# Mutating a nanobody against the molybdopterin synthase sulfur carrier subunit

The target was the bacterial molybdopterin synthase sulfur carrier subunit.

Target sequence: MPIKIEIPTPMREITAGASHVTVTGSTVKEALADLVRQYPAIEVKLFNDGKLRQYINIFLNDEDIRYLDDLDTQVKDGELVALIPAVSGG

Starting nanobody, numbered sequentially along the chain: DVQLVESGGGLVQPGGSLRLSCAASESFFSDRIMAWYRQGPGEQRELVAVIFPEGSTVYADSVKGRFTISRDNAKNMVYLLMSNLRPEDTAVYYCNRLSGEPWGQGTQVTVSS

Structure prediction before any mutation:
Amino acid sequence: MPIKIEIPTPMREITAGASHVTVTGSTVKEALADLVRQYPAIEVKLFNDGKLRQYINIFLNDEDIRYLDDLDTQVKDGELVALIPAVSGG
Amino acid sequence: DVQLVESGGGLVQPGGSLRLSCAASESFFSDRIMAWYRQGPGEQRELVAVIFPEGSTVYADSVKGRFTISRDNAKNMVYLLMSNLRPEDTAVYYCNRLSGEPWGQGTQVTVSS
């Protein structure tokens, strides 16, 4: 089973209305790169100057990857990666 | 200023190979996600391959198994080894950081008999 990325509502115009995009990869970083490959316009929403934008929170099966291995967090087939734009604050 | 100089393009027959090089002037290259993109005639620039600072890679399905991205962080270089080239690989190839600016001039790859 492939990995799915849940697209936040404000970005769904970029993904042609899709709320979920199927991607390949074994880590969160690889999944995000595959999402950008499929939907190039989302790149600027997620990355700046070769780094992930800090206001993008990423959850793996409801766990914030900051409490795991960040972008190196392993992702298994059938798991869900959610992109959640954060409000400011820490 | 960040400068990106792509090279290594040319005319090649179907099934042939080319090795593209990208020289970056930016001193912070080693911690950036780098990529090769390509733009065919009348098309939008598309992502081809991505390489992370530690060396993990991601490829577009259309090039997987045929292209290899690599990097030399000490020299601020990114490479794209292209094999088993097809006419649809014809494009101007660019390297950059993900969502980076400015772009270099690119290097033309033409696959034709």

All structures and outcomes here were predicted by a structural model, and none was measured.

## Step 1: p.Ile33Tyr

The binder's Ile33, in CDR1, lay against target Phe47 and Gly50 and shared a backbone hydrogen bond with the glycine. Adding p.Ile33Tyr was predicted to make binding weaker. The model could not place the variant reliably, perhaps because the larger ring lacked room among its neighbours. The starting design remained the running best.

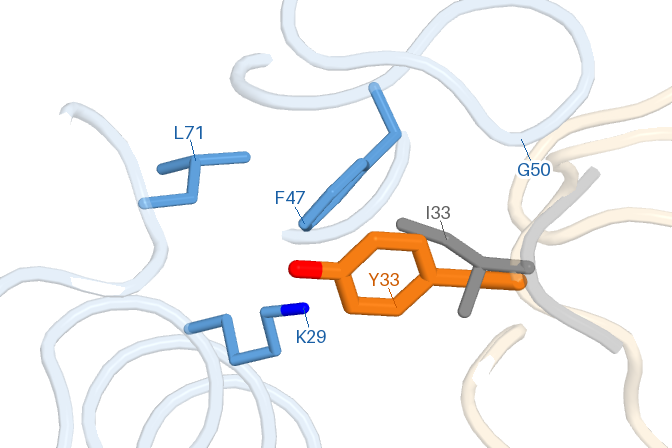
p.Ile33Tyr, with the old side chain in gray, the new one in orange, and target Lys29, Phe47, Gly50 and Leu71 in blue. In every panel, a dashed line is a polar contact in that particular model; the description keeps to bonds found in a majority of the models.

## Step 2: p.Arg32Lys

Next door, binder Arg32 formed a salt bridge with target Asp49, hydrogen-bonded to its backbone and leaned on the like-charged Lys51. The computed consequence of p.Arg32Lys for complex formation was essentially nil.

Lysine kept both links to Asp49, and it and binder Arg97 now touched target Gly50. However, the binder lost Asp31's salt bridge to Lys51 and the backbone bonds from Leu98 and Ser99 to Asp49. Gains and losses plausibly cancelled, and arginine stayed.

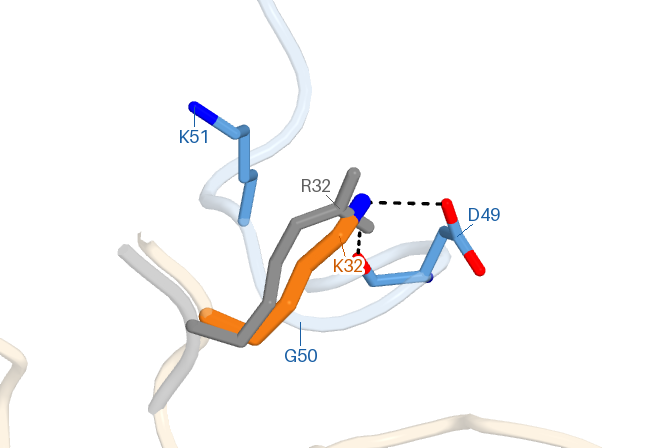
p.Arg32Lys beside target Asp49, Gly50 and Lys51.

## Step 3: p.Ser56Tyr

Consider p.Ser56Tyr, in CDR2, where the serine only grazed Lys29 and Glu30 on a target helix. The mutation helped predicted binding greatly.

Tyrosine settled against both residues and reached target Ala33. Binder Glu54 also gained packing with Lys29, while Ser99 lost a hydrogen bond to the backbone of target Phe47. The broad ring probably covered the alanine's methyl group and the hydrocarbon stems of the charged side chains, which serine had left exposed. This design became the running best.

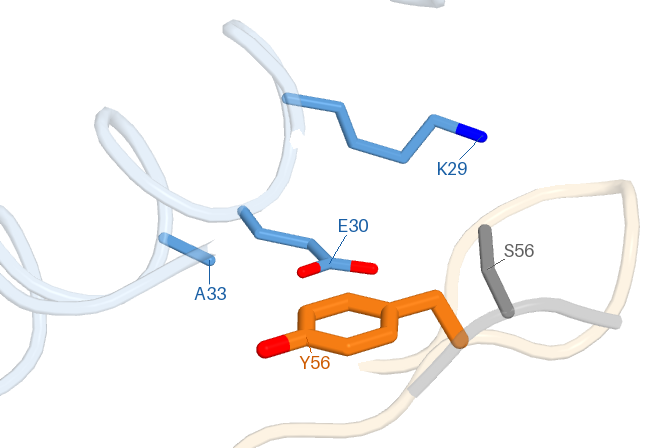
p.Ser56Tyr with target Lys29, Glu30 and Ala33.

## Step 4: p.Tyr56Thr

The binder's new Tyr56, spanning target Lys29, Glu30 and Ala33, was exchanged for threonine. With p.Tyr56Thr, binding was expected to be weaker. Threonine still touched Lys29 and Glu30 but fell short of Ala33, suggesting that a hydroxyl could not make up for the ring's reach. Tyrosine was retained.

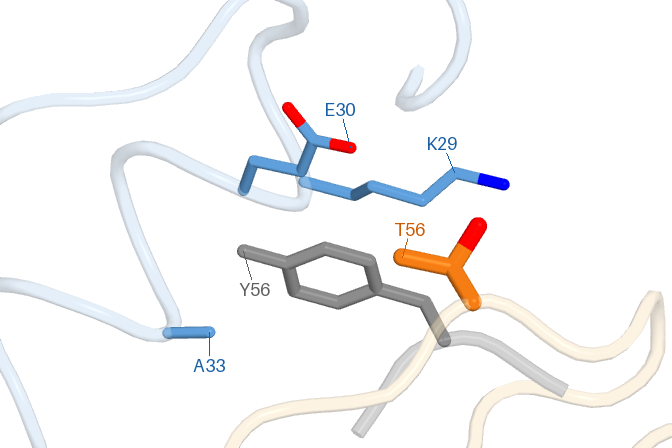
p.Tyr56Thr next to target Lys29, Glu30 and Ala33.

## Step 5: p.Leu98Tyr

In CDR3, Leu98 rested on target Glu43 and Phe47, and its backbone paired with those of Asp49 and Gly50. For modelled complex formation, p.Leu98Tyr meant a large loss. No trustworthy pose emerged. A bulky, rigid ring may have been hard to fit without disturbing the backbone pairing, and leucine stayed.

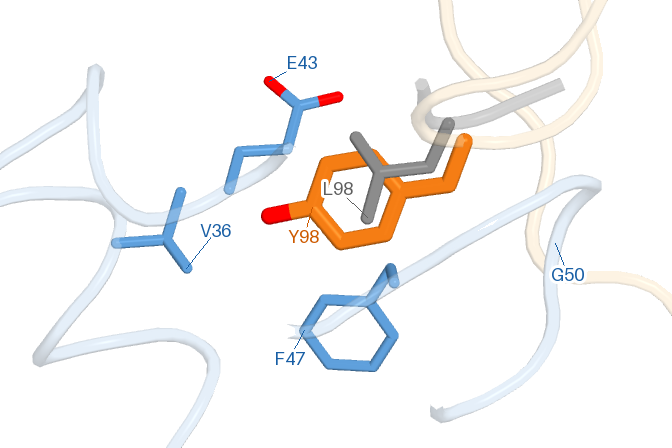
p.Leu98Tyr among target Val36, Glu43, Phe47 and Gly50.

## Step 6: p.Glu54Gly

Take p.Glu54Gly, which removed a CDR2 side chain that lay along target Lys29 and formed a salt bridge with it, close to the like-charged Asp72. It hurt predicted binding badly and was dropped.

The binder's placement became uncertain. Losing the salt bridge probably outweighed any relief from repulsion, and glycine may also have loosened the loop.

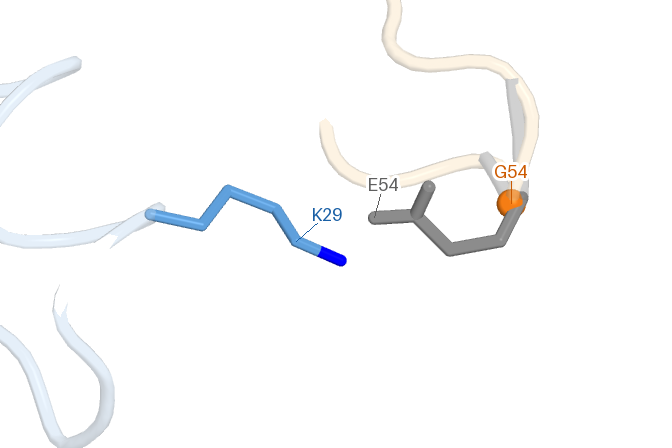
p.Glu54Gly laid onto the earlier design's pose, with target Lys29.

## Step 7: p.Ser99Asp

Ser99 of CDR3 nestled among target Glu43, Val44 and Phe47, hydrogen-bonding to Glu43 and to the backbone of Asp49. Introducing p.Ser99Asp was predicted to make binding much weaker. The model found no convincing complex, presumably because a larger, negative side chain suited neither the tight space nor the acidic neighbours. Serine was kept.

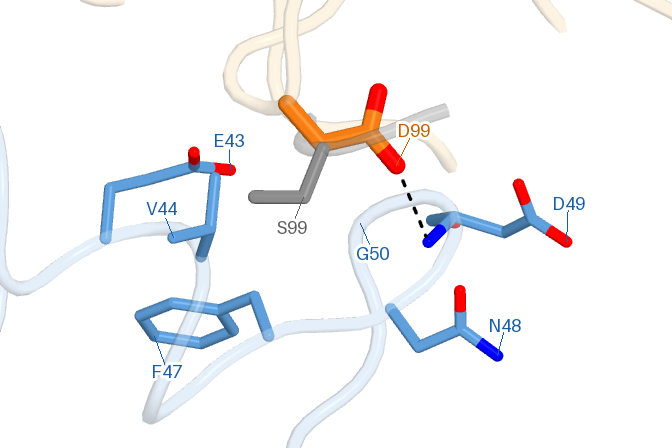
p.Ser99Asp with target Glu43, Val44, Phe47, Asn48, Asp49 and Gly50.

## Step 8: p.Asp31Phe

Asp31 in CDR1 had formed a salt bridge with target Lys51 in the starting complex. The computed result of p.Asp31Phe was a steep loss of binding, so it went no further. There was no dependable pose to inspect, but phenylalanine could not pair with the lysine's charge and may have been poorly suited to this polar spot.

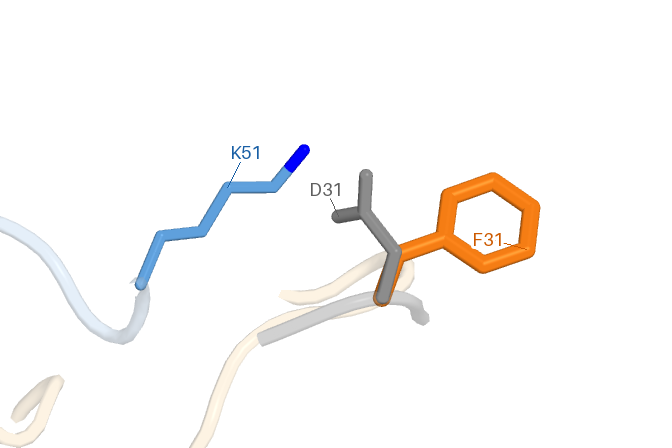
p.Asp31Phe superimposed on the earlier design's pose, with target Lys51.

## Step 9: p.Ile33Thr

With p.Ile33Thr, a smaller, polar residue replaced the CDR1 isoleucine that touched target Phe47 and Gly50. This hurt modelled binding.

Threonine preserved the backbone pairing with Gly50 and added a side-chain hydrogen bond to it, but no longer reached Phe47. Binder Arg32 also lost contact with Gly50. The polar bond apparently did not repay the lost nonpolar packing, and the running best was unchanged.

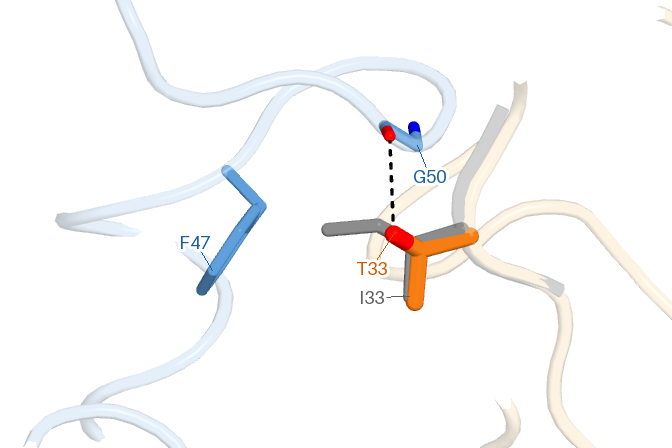
p.Ile33Thr beside target Phe47 and Gly50.

## Step 10: p.Tyr56Val

Valine next replaced the CDR2 tyrosine covering target Lys29, Glu30 and Ala33. Adding p.Tyr56Val was expected to weaken binding sharply, and tyrosine stayed. Like threonine, valine met Lys29 and Glu30 but missed Ala33, so hydrophobicity without reach seemed insufficient. The contacts did not explain why it fared worse than threonine.

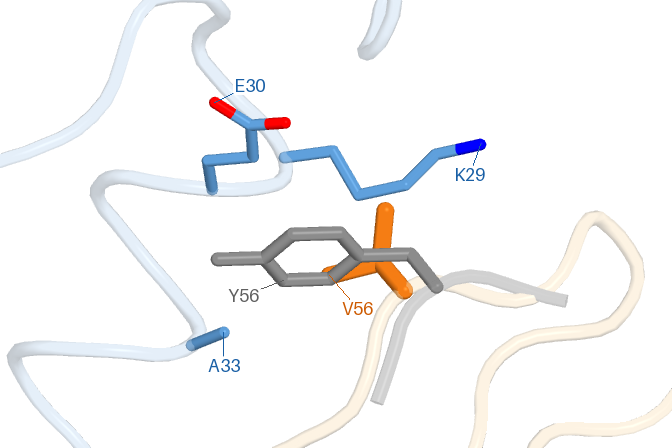
p.Tyr56Val with target Lys29, Glu30 and Ala33.

## Step 11: p.Arg97Asn

Arg97 in CDR3 lay against target Asp49 and made a salt bridge with it. The predicted consequence of p.Arg97Asn for the complex was a large loss. The variant could not be positioned with confidence. Short, neutral asparagine probably could not replace the charge pairing, and arginine was retained.

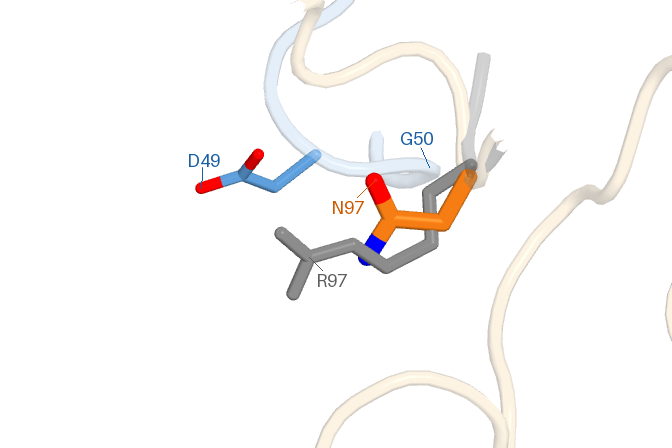
p.Arg97Asn laid onto the earlier design's pose, with target Asp49 and Gly50.

## Step 12: p.Tyr56Asn

Now consider p.Tyr56Asn, which put a small amide where the CDR2 ring met target Lys29, Glu30 and Ala33. It hurt computed binding severely and was discarded. No reliable arrangement was found, though the result fitted the idea that this stretch of helix favored a broad side chain.

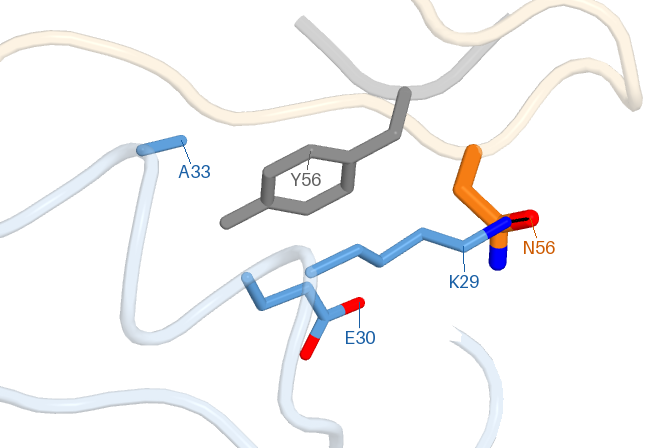
p.Tyr56Asn near target Lys29, Glu30 and Ala33.

## Step 13: p.Phe52Ile

Phe52, also in CDR2, pressed on target Lys29 and Ala33. Adding p.Phe52Ile was predicted to make binding tighter.

Isoleucine touched only Lys29, and binder Glu54 lost its packing against that lysine, so the contacts did not explain the gain. Possibly a smaller side chain sat more comfortably near the binder's Tyr56. The running best now carried both Ile52 and Tyr56.

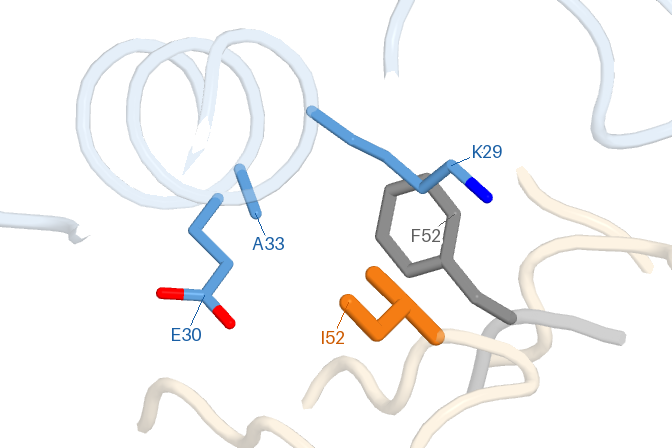
p.Phe52Ile with target Lys29, Glu30 and Ala33.

## Step 14: p.Arg32Lys

In this background, Arg32 of CDR1 hydrogen-bonded to the backbone of target Asp49 and rested on Gly50 and Lys51. Here the modelled consequence of p.Arg32Lys was a large loss of binding.

Lysine kept the packing but lost the hydrogen bond, and binder Ile33 stopped packing against Gly50. In step 2, lysine had held on to Asp49, which may be why it was tolerated then. Arginine stayed.

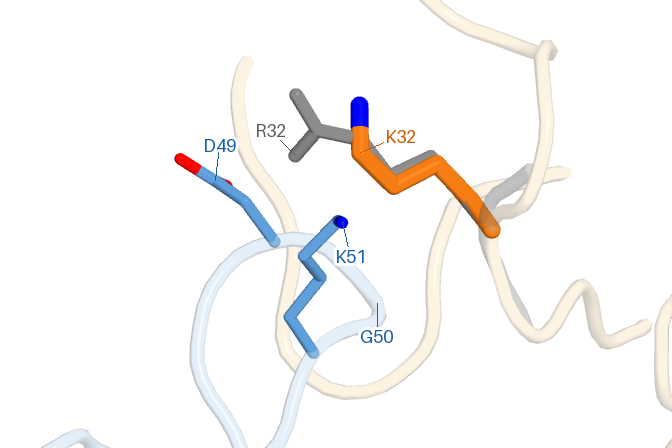
p.Arg32Lys alongside target Asp49, Gly50 and Lys51.

## Step 15: p.Ile33Tyr

Return to p.Ile33Tyr, now made alongside Ile52 and Tyr56. The CDR1 isoleucine still touched target Phe47 and Gly50 and paired with the glycine's backbone. This time the mutation helped predicted binding, and it joined the running best.

Tyrosine kept those contacts, extended to target Lys29 and Ala33, and hydrogen-bonded to the Lys29 backbone, bridging the target's loop and helix. Binder Leu47 and Leu98 gained contact with target Val36, and Glu54 again lay along Lys29, although Ser99 lost packing against Glu43.

In step 1, binder Phe52 had occupied the surface at Lys29 and Ala33, so shrinking it may have made room. Position 56 had changed too, however, and no variant separated the two influences.

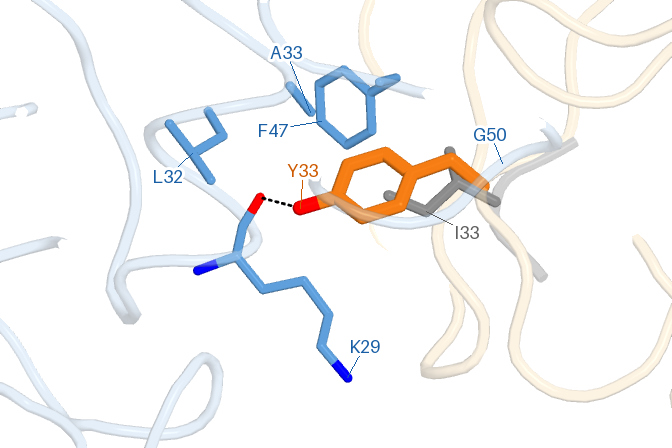
p.Ile33Tyr among target Lys29, Leu32, Ala33, Phe47 and Gly50.

## Step 16: p.Val58Ile

Val58 in CDR2 sat against target Ala33, Asp34 and Arg37. Adding p.Val58Ile was expected to make binding much weaker.

Isoleucine touched the same residues, but contacts shifted elsewhere. Binder Leu47 left target Val36, and Leu98 and Ser99 lost hydrogen bonds to the backbones of target Asp49 and Val44, respectively, though Ser99 regained packing with Glu43. The extra carbon may have nudged the whole binder out of its seat. Valine was kept.

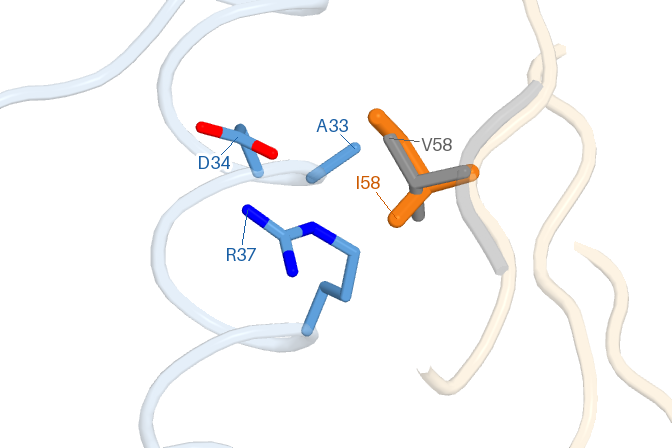
p.Val58Ile beside target Ala33, Asp34 and Arg37.

## The resulting design: p.Ile33Tyr, p.Phe52Ile and p.Ser56Tyr

The best design overall came from step 15. Its interface was modelled with confidence, and its predicted binding was far better than that of the starting nanobody.

Final sequence: DVQLVESGGGLVQPGGSLRLSCAASESFFSDRYMAWYRQGPGEQRELVAVIIPEGYTVYADSVKGRFTISRDNAKNMVYLLMSNLRPEDTAVYYCNRLSGEPWGQGTQVTVSS

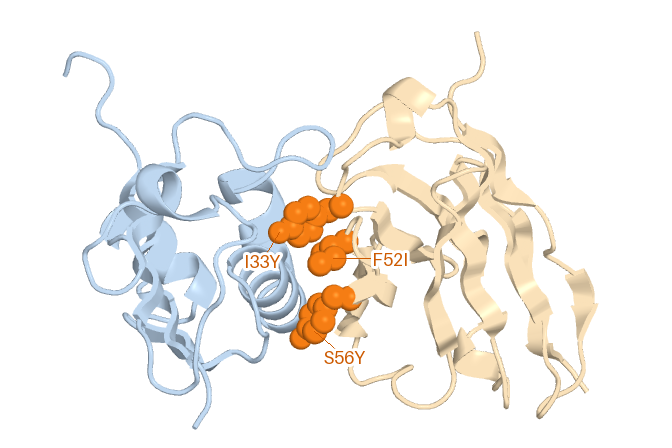
The whole final complex, with the target in pale blue, the binder in pale orange and the side chains from p.Ile33Tyr, p.Phe52Ile and p.Ser56Tyr as orange spheres.

## What this target wanted from a binder

Along the target helix from Lys29 to Arg37, the predictions favored broad coverage flanked by complementary charges. Binder position 56 did best with tyrosine, which ended up against target Glu30 and Ala33 and hydrogen-bonded to Thr24. Aliphatic side chains suited positions 52 (isoleucine) and 58 (valine). Binder Glu54 paired with target Lys29, and framework Asp61, which was never varied, paired with Arg37. Tyrosine at binder position 33 linked this helix to the target's Phe47 and Gly50, but was favored only in the design already carrying Ile52 and Tyr56.

From target Glu43 to Lys51, the predictions favored preserving a close network of hydrogen bonds. The binder's Arg32 and Arg97 held Asp49, Leu98 combined nonpolar packing with backbone pairing, and small, neutral Ser99 bonded to Glu43, as did the untested framework Tyr37.

The changes to avoid in the binder, by these predictions, were small side chains at 56, threonine at 33, extra bulk at 58 or 98, an acid at 99, and stripping the charged residues from 31, 54 or 97, although Asp31 made no contact in the final model. Even lysine for arginine at 32 was risky: as with tyrosine at 33, its predicted effect depended on the rest of the binder.